The surface that the binder covered on its target, a bacterial addiction module antidote protein, was mostly helical: a patch of leucines and tyrosines bordered by charged side chains. The binder was a helical minibinder of 92 residues. All structures and binding changes described here were computed, not measured.

Target sequence: MPTIPYRDLLLKRLQDPTEAAHYLTACLEEGDGVFLIGLRDVVDAQGGMAHLAEATGLNRETLYRTLSENGNPRLSSLSLIIEALGLRLRIESPEDDPRAAE

Starting binder sequence: SLRRLYRILDFLFEALEKEGNPEGVALLISAAYNDAESEEEIQVIYAGMRAAMRYIKRYGYDRKEYAQQIIDALRALGEDQLAEKFREIANE

A model of the two together, with the target as the first chain:
């Protein structure tokens, strides 16, 4: 019986922007590095790095470097990437964040 | 990158349990186990199974009945050893 890599299950879910937003929020709770790799996962689910470069106007080398565990994107670059993925950044207070209840 | 593996599993288990999809949970367990390259990754998968049991409770399912559906689905996939492991975790 053929097996399906669990990454394929993840990427299929991440095609839905609502699922992608939940995933990225959870990744950010682990820290900047996990968040940036999570963004790469969403990029892979939604057309890949070449499509993202076209949509944002950023070159591929910059995107690979930015979307790495040790990346340090400028806020403007991050905003372009997030909007190209069909998402929007939002700041919430800890009281209103359903994931802050630990 | 064991933390990332756990985060991915936790995310997917919660999503599948929110939908009430024990067959999907079983498929995820099988896929992750068959992709594991180390004993450390297998231990992370077991931790994910424990998270899946917490989500069963959070979403108000009958613990024994829902866990049995996951066990049955694992056996239908030919994952008898994983089904027994999940049963052990469900009884913790």
């Amino acid at each position: 019986m053929p097996t399906i890599p669990y990454r394929d299950l993840l990427l299929k879910r991440l095609q839905d922007p609502t699922e992608a937003a939940h995933y990225l929020t959870a990744c950010l709770e682990e820290g900047d590095g996990v968040f940036l790799i999570g963004l790469r996962d969403v990029v892979d689910a939604q057309g890949g790095m070449a499509h993202l470069a076209e949509a944002t106007g950023l070159n591929r080398e910059t995107l690979y470097r930015t979307l790495s565990e040790n990346g340090n994107p400028r806020l403007s670059s991050l905003s372009l990437i997030i909007e190209a993925l069909g998402l929007r950044l939002r700041i919430e207070s800890p009281e209103d964040d359903p994931r802050a209840a630990e | 990158s064991l933390r990332r593996l756990y985060r991915i599993l936790d995310f997917l288990f919660e999503a599948l349990e929110k939908e009430g999809n024990p067959e999907g949970v079983a498929l995820l367990i099988s896929a992750a186990y068959n992709d594991a390259e180390s004993e450390e990754e297998i231990q992370v998968i077991y931790a994910g199974m424990r998270a899946a049991m917490r989500y069963i409770k959070r979403y108000g399912y009958d613990r024994k009945e829902y866990a049995q559906q996951i066990i049955d689905a694992l056996r239908a996939l030919g994952e008898d050893q994983l089904a027994e492991k999940f049963r052990e975790i469900a009884n913790e």

At the start, the binder's first helix laid L5, I8, F11 and L12 against the patch around target Y6, L10 and Y23. Binder R4, R7 and E19 formed salt bridges with target D41, E30 and R13, respectively. From the second helix, L28 and D35 reached target Y6.

In trial 1, L27->V left the predicted association with the target about where it stood in the starting design. Neither side chain at this second-helix position held a steady contact with the target, so there was probably little to lose. The starting design remained the running best.

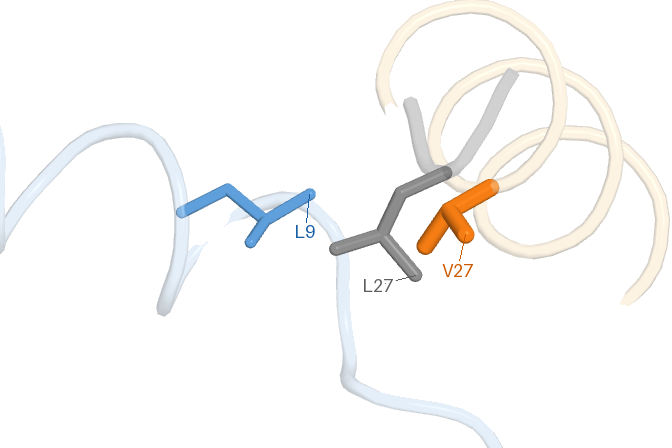
L27->V near target L9, with the old side chain gray, the new one orange and target residues blue. Only one of the repeated predictions is pictured each time, with dashes for its possible hydrogen bonds; the text follows the consensus of the predictions, so the two can differ.

In trial 2, the L12->G variant's predicted affinity was far lower than that of the running best. The first-helix leucine had rested against target L10, and with glycine the binder could not be placed reliably. Glycine removes a nonpolar contact and can loosen a helix, and either might have been responsible.

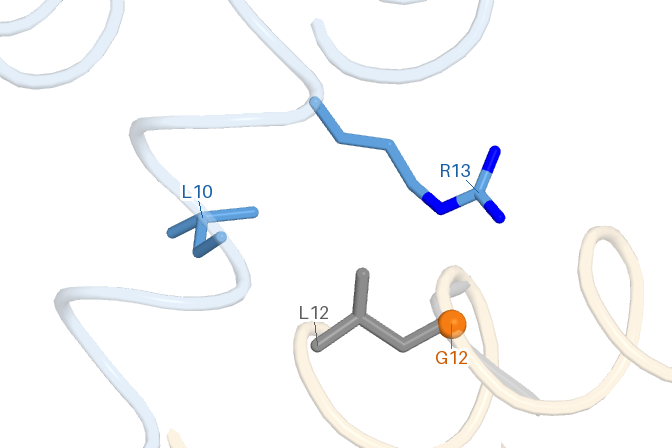
L12->G laid onto the earlier design's pose, with target L10 and R13.

In trial 3, E19->A was predicted to be highly detrimental to binding. Alanine could not replace the salt bridge from this first-helix glutamate to target R13, and the binder's placement became uncertain. The charge pair probably helped anchor that end of the helix.

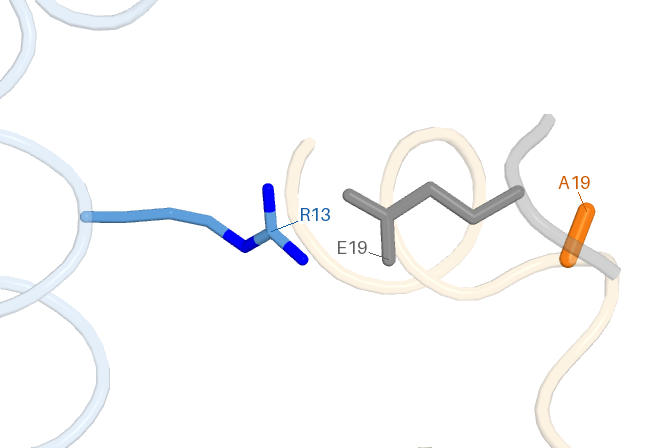
E19->A laid onto the earlier design's pose, with target R13.

Upon F11->L and N34->Q in trial 4, the complex was expected to form far less readily. Binder F11 had touched target L10, L14, E19, H22 and Y23, whereas N34, in the second helix, had no lasting partner. No dependable binding arrangement emerged. Loss of the broad aromatic ring was the likelier cause, though the mutations were not separated.

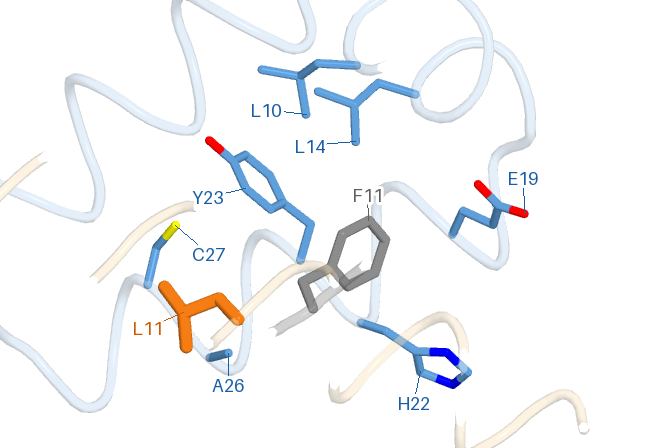
F11->L among target L10, L14, E19, H22 and Y23.

In trial 5, R7->A with L28->V appeared to boost predicted binding greatly. In the first helix, arginine had lain against target A26 and paired with E30, while alanine sat against target C27. In the second, valine only grazed target L9, where leucine had covered both Y6 and L9. Binder Y6 now met target E30, and binder D10 paired with target R99 while nearing the like-charged E29, but binder A15 left target R13. Smaller side chains may have let the helices settle differently. Both mutations entered the running best.

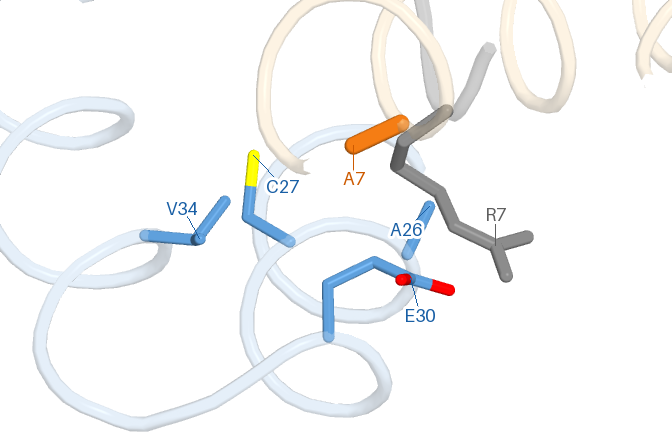
R7->A beside target A26, C27, E30 and V34.

For this binder, L5->S with D10->M, in trial 6, hindered modelled binding. Both sat in the first helix. Serine kept only a trace of leucine's contact with target Y6, and binder L12 lost target L10. Methionine escaped the repulsion from target E29 but gave up the bridge to R99, and the combined losses apparently outweighed that relief.

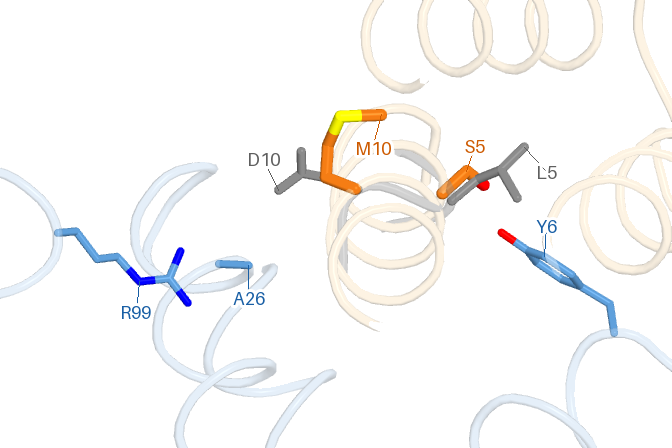
D10->M and L5->S with target Y6, A26 and R99.

Relative to the running best, D10->R with D35->A in trial 7 strengthened the predicted association. Arginine bridged to target E29 and E30, turning a repulsion into an attraction, while alanine shed a faint contact with target P5 and Y6. Binder L12 gained target L9 and binder R58 paired with target E102, while binder R3 lost its bridge to target E30 and binder A31 left target Y6. The charge reversal was a plausible explanation, though untested alone. Both mutations were carried forward.

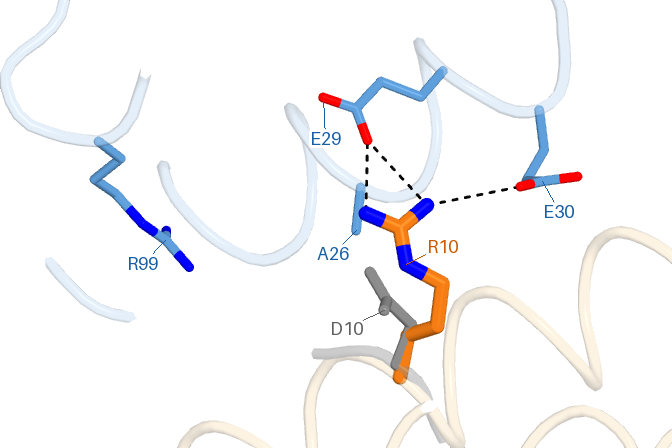
D10->R with target A26, E29, E30 and R99.

In trial 8, the I8->G variant's computed affinity was higher than that of the running best. Isoleucine had pressed against target Y6, L10 and Y23, whereas glycine merely brushed the two tyrosines. Elsewhere on the first helix, binder R3 gained contact with target E30, and binder A7 and R10 with target A26, the arginine through a hydrogen bond to its backbone. Binder L12 left target L9. Removing bulk may have seated the helix better, and the mutation joined the running best.

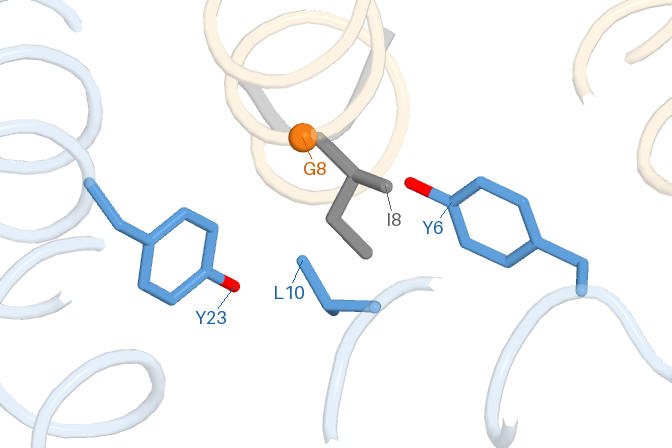
I8->G facing target Y6, L10 and Y23.

In trial 9, Y6->R with A15->D was predicted to be detrimental to binding. Both first-helix positions gained salt bridges, arginine with target E30, which tyrosine had hardly reached, and aspartate with target R13, where alanine had rested. However, the aspartate also lay near target E19, and binder L27 lost its contact with target L9. Repulsion and lost packing may have cost more than the new bridges returned.

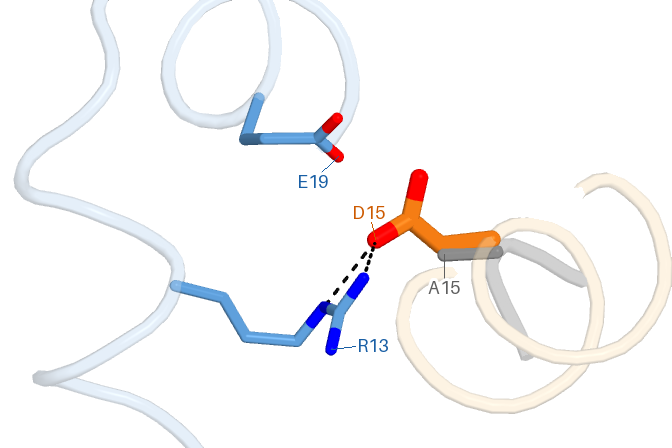
A15->D near target R13 and E19.

Upon F11->L and L16->V in trial 10, the complex was predicted to form much less readily. Leucine kept target E19 and Y23 but lost the ring's contacts with L10, R13, L14 and H22. Further along the first helix, valine scarcely reached target R13, on which L16 had leaned. Both variants containing F11->L thus fared badly, suggesting a need for the ring, although neither isolated it.

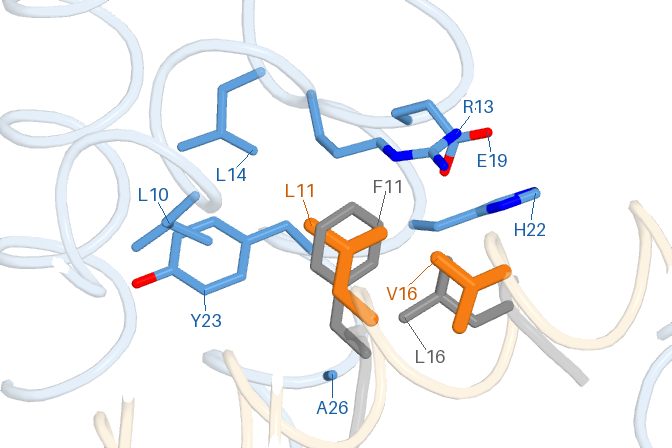
F11->L and L16->V with target L10, R13, L14, E19, H22 and Y23.

In trial 11, V28->F with A31->V appeared to compromise modelled binding severely. Both original second-helix residues had fitted against target Y6. Phenylalanine lay on target L9 instead, and the new valine only skimmed target I4, P5, Y6 and L9. Binder L16 and L27 also lost their contacts, as though the added bulk had pushed the binder out of position.

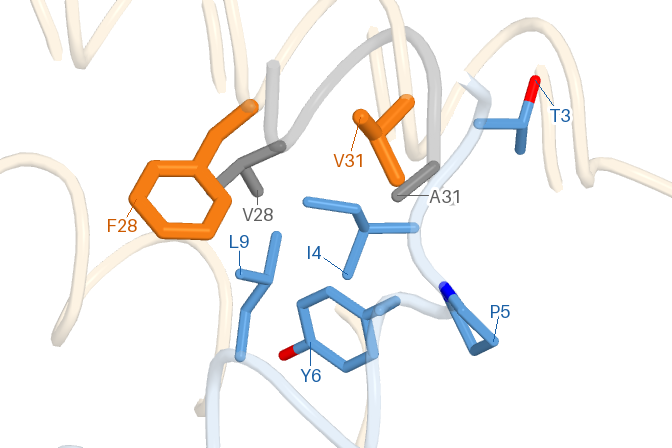
A31->V and V28->F with target I4, P5, Y6 and L9.

For this binder, L5->F with L9->S, in trial 12, greatly hindered predicted binding. Phenylalanine lay against target Y6 as leucine had, and a backbone hydrogen bond from the new serine replaced a glancing contact with the same tyrosine. Further along the first helix, L16 lost target R13. These modest changes did not explain so large a decline.

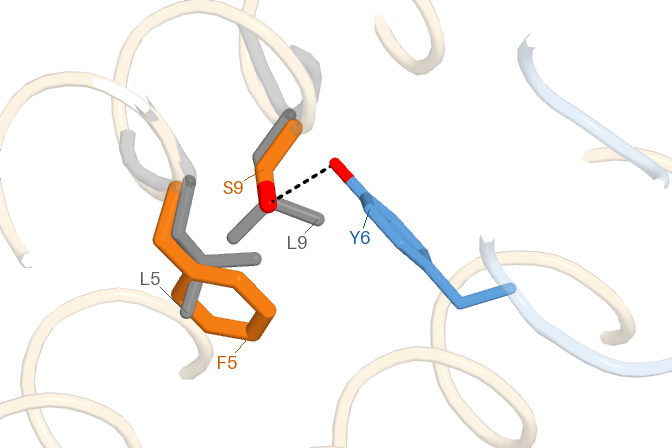
L5->F and L9->S around target Y6.

Relative to the running best, L9->H with A31->S in trial 13 weakened the computed association. Histidine made fuller contact with target Y6 than leucine had, adding a hydrogen bond through its own backbone. Serine kept alanine's contact with that tyrosine and bonded to the backbone of target I4. Binder R10, however, lost its hydrogen bond to target A26. That loss, or the cost of stripping water from polar groups, may have outweighed the gains.

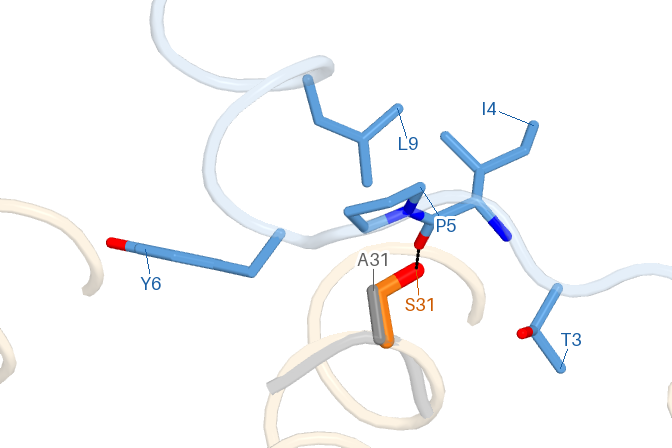
A31->S beside target I4, P5, Y6 and L9.

In trial 14, the variant with Y6->H and E19->Q had a lower predicted affinity than the running best. Histidine hydrogen-bonded to target E30, which tyrosine had only grazed, while glutamine reduced the salt bridge with target R13 to a hydrogen bond. Together with trial 3, this suggested that the negative charge at binder position 19 mattered.

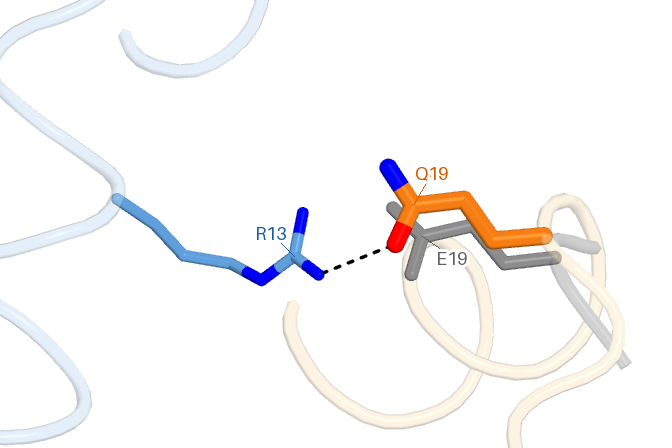
E19->Q opposite target R13.

In trial 15, R3->F with A32->L was expected to be very harmful to binding. Near the start of the first helix, phenylalanine lost arginine's hydrogen bond to the backbone of target E30 and made only slight contact with E30 and V34. In the second helix, leucine met target Y6 as alanine had, but binder L16, L27 and A31 lost their contacts, and binder R58 approached the like-charged target R99. Crowding and the missing bond could both have contributed.

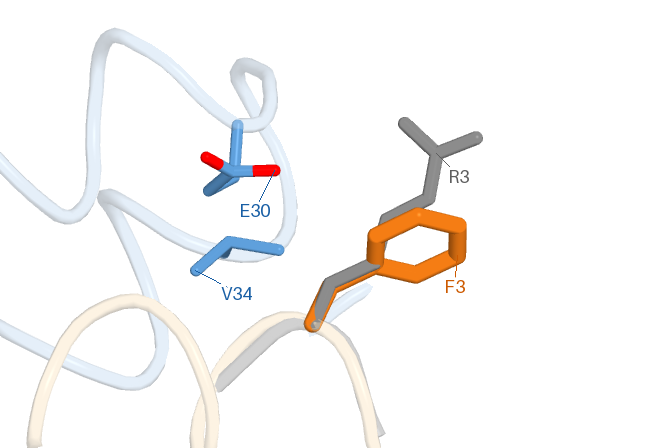
R3->F near target E30 and V34.

Upon R3->K in trial 16, the complex was predicted to form about as readily, and the running best was kept. Lysine lacked arginine's hydrogen bond to the target backbone but lay along target E30 and V34. That bond therefore seemed dispensable when a long, positive side chain remained.

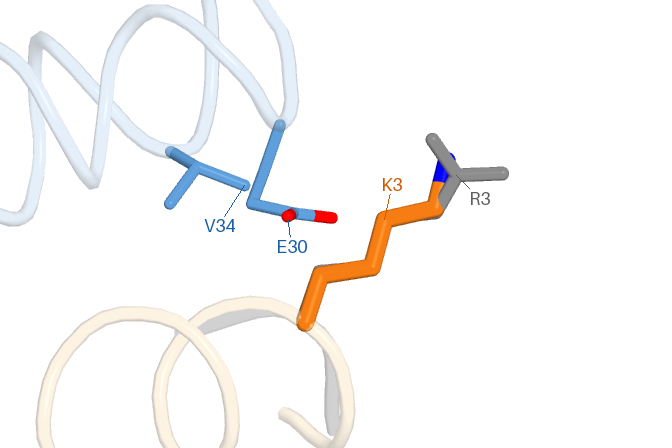
R3->K near target E30 and V34.

In trial 17, Y6->N with Y46->F appeared roughly neutral for predicted binding. Asparagine replaced a marginal contact with target E30 by a hydrogen bond, while binder L16 lost target R13. Position 46, in the third helix, had no consistent target contact with either ring. Small gains and losses may have cancelled, and neither mutation was retained.

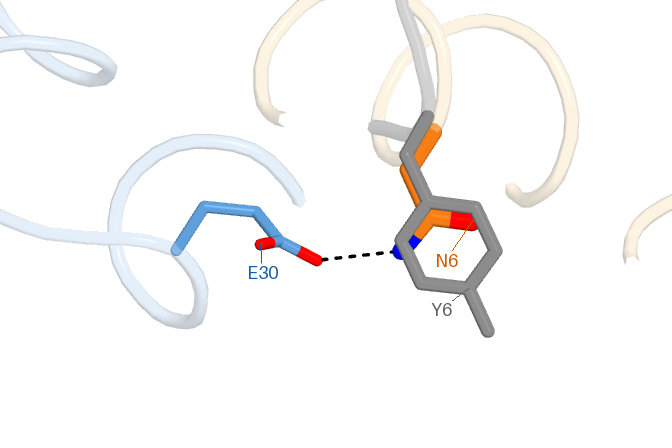
Y6->N beside target E30.

The overall best was the design from trial 8, carrying R7->A, I8->G, D10->R, L28->V and D35->A. It was predicted to bind far better than the start, with a confidently modelled interface.

Final binder sequence: SLRRLYAGLRFLFEALEKEGNPEGVALVISAAYNAAESEEEIQVIYAGMRAAMRYIKRYGYDRKEYAQQIIDALRALGEDQLAEKFREIANE

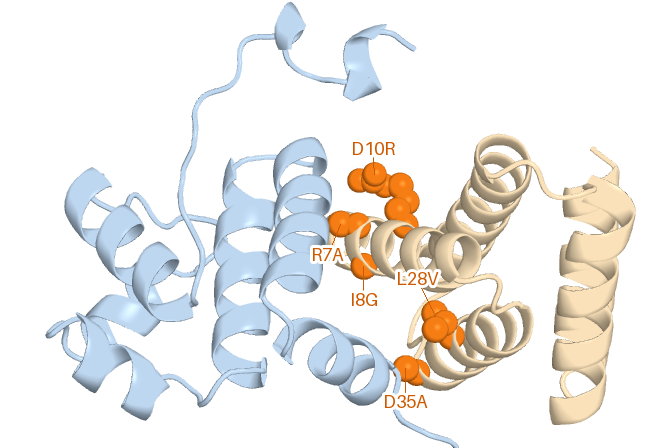
The final complex, with the target pale blue, the binder pale orange and the side chains that differ from the start as orange spheres.

The predictions favored an interface carried mainly by the binder's first helix, with aromatic F11 spanning the patch between target L10 and Y23, and leucines at positions 5, 12 and 16 covering target Y6, L10 and R13. Around these they favored complementary charges: binder E19 opposite target R13, binder R10 opposite target E29 and E30, and arginine or lysine at binder position 3. Binder R4 paired with target D41 but was never varied. Small residues suited binder positions 7 and 8, and compact nonpolar ones suited positions 28, 31 and 32 against target Y6.

The predictions argued against stripping binder L12 or neutralizing binder E19. On the less certain evidence of paired mutations, they also disfavored shrinking binder F11, placing an acid near target E19, and putting bulkier or polar side chains around target Y6, even when new hydrogen bonds or salt bridges came with the change.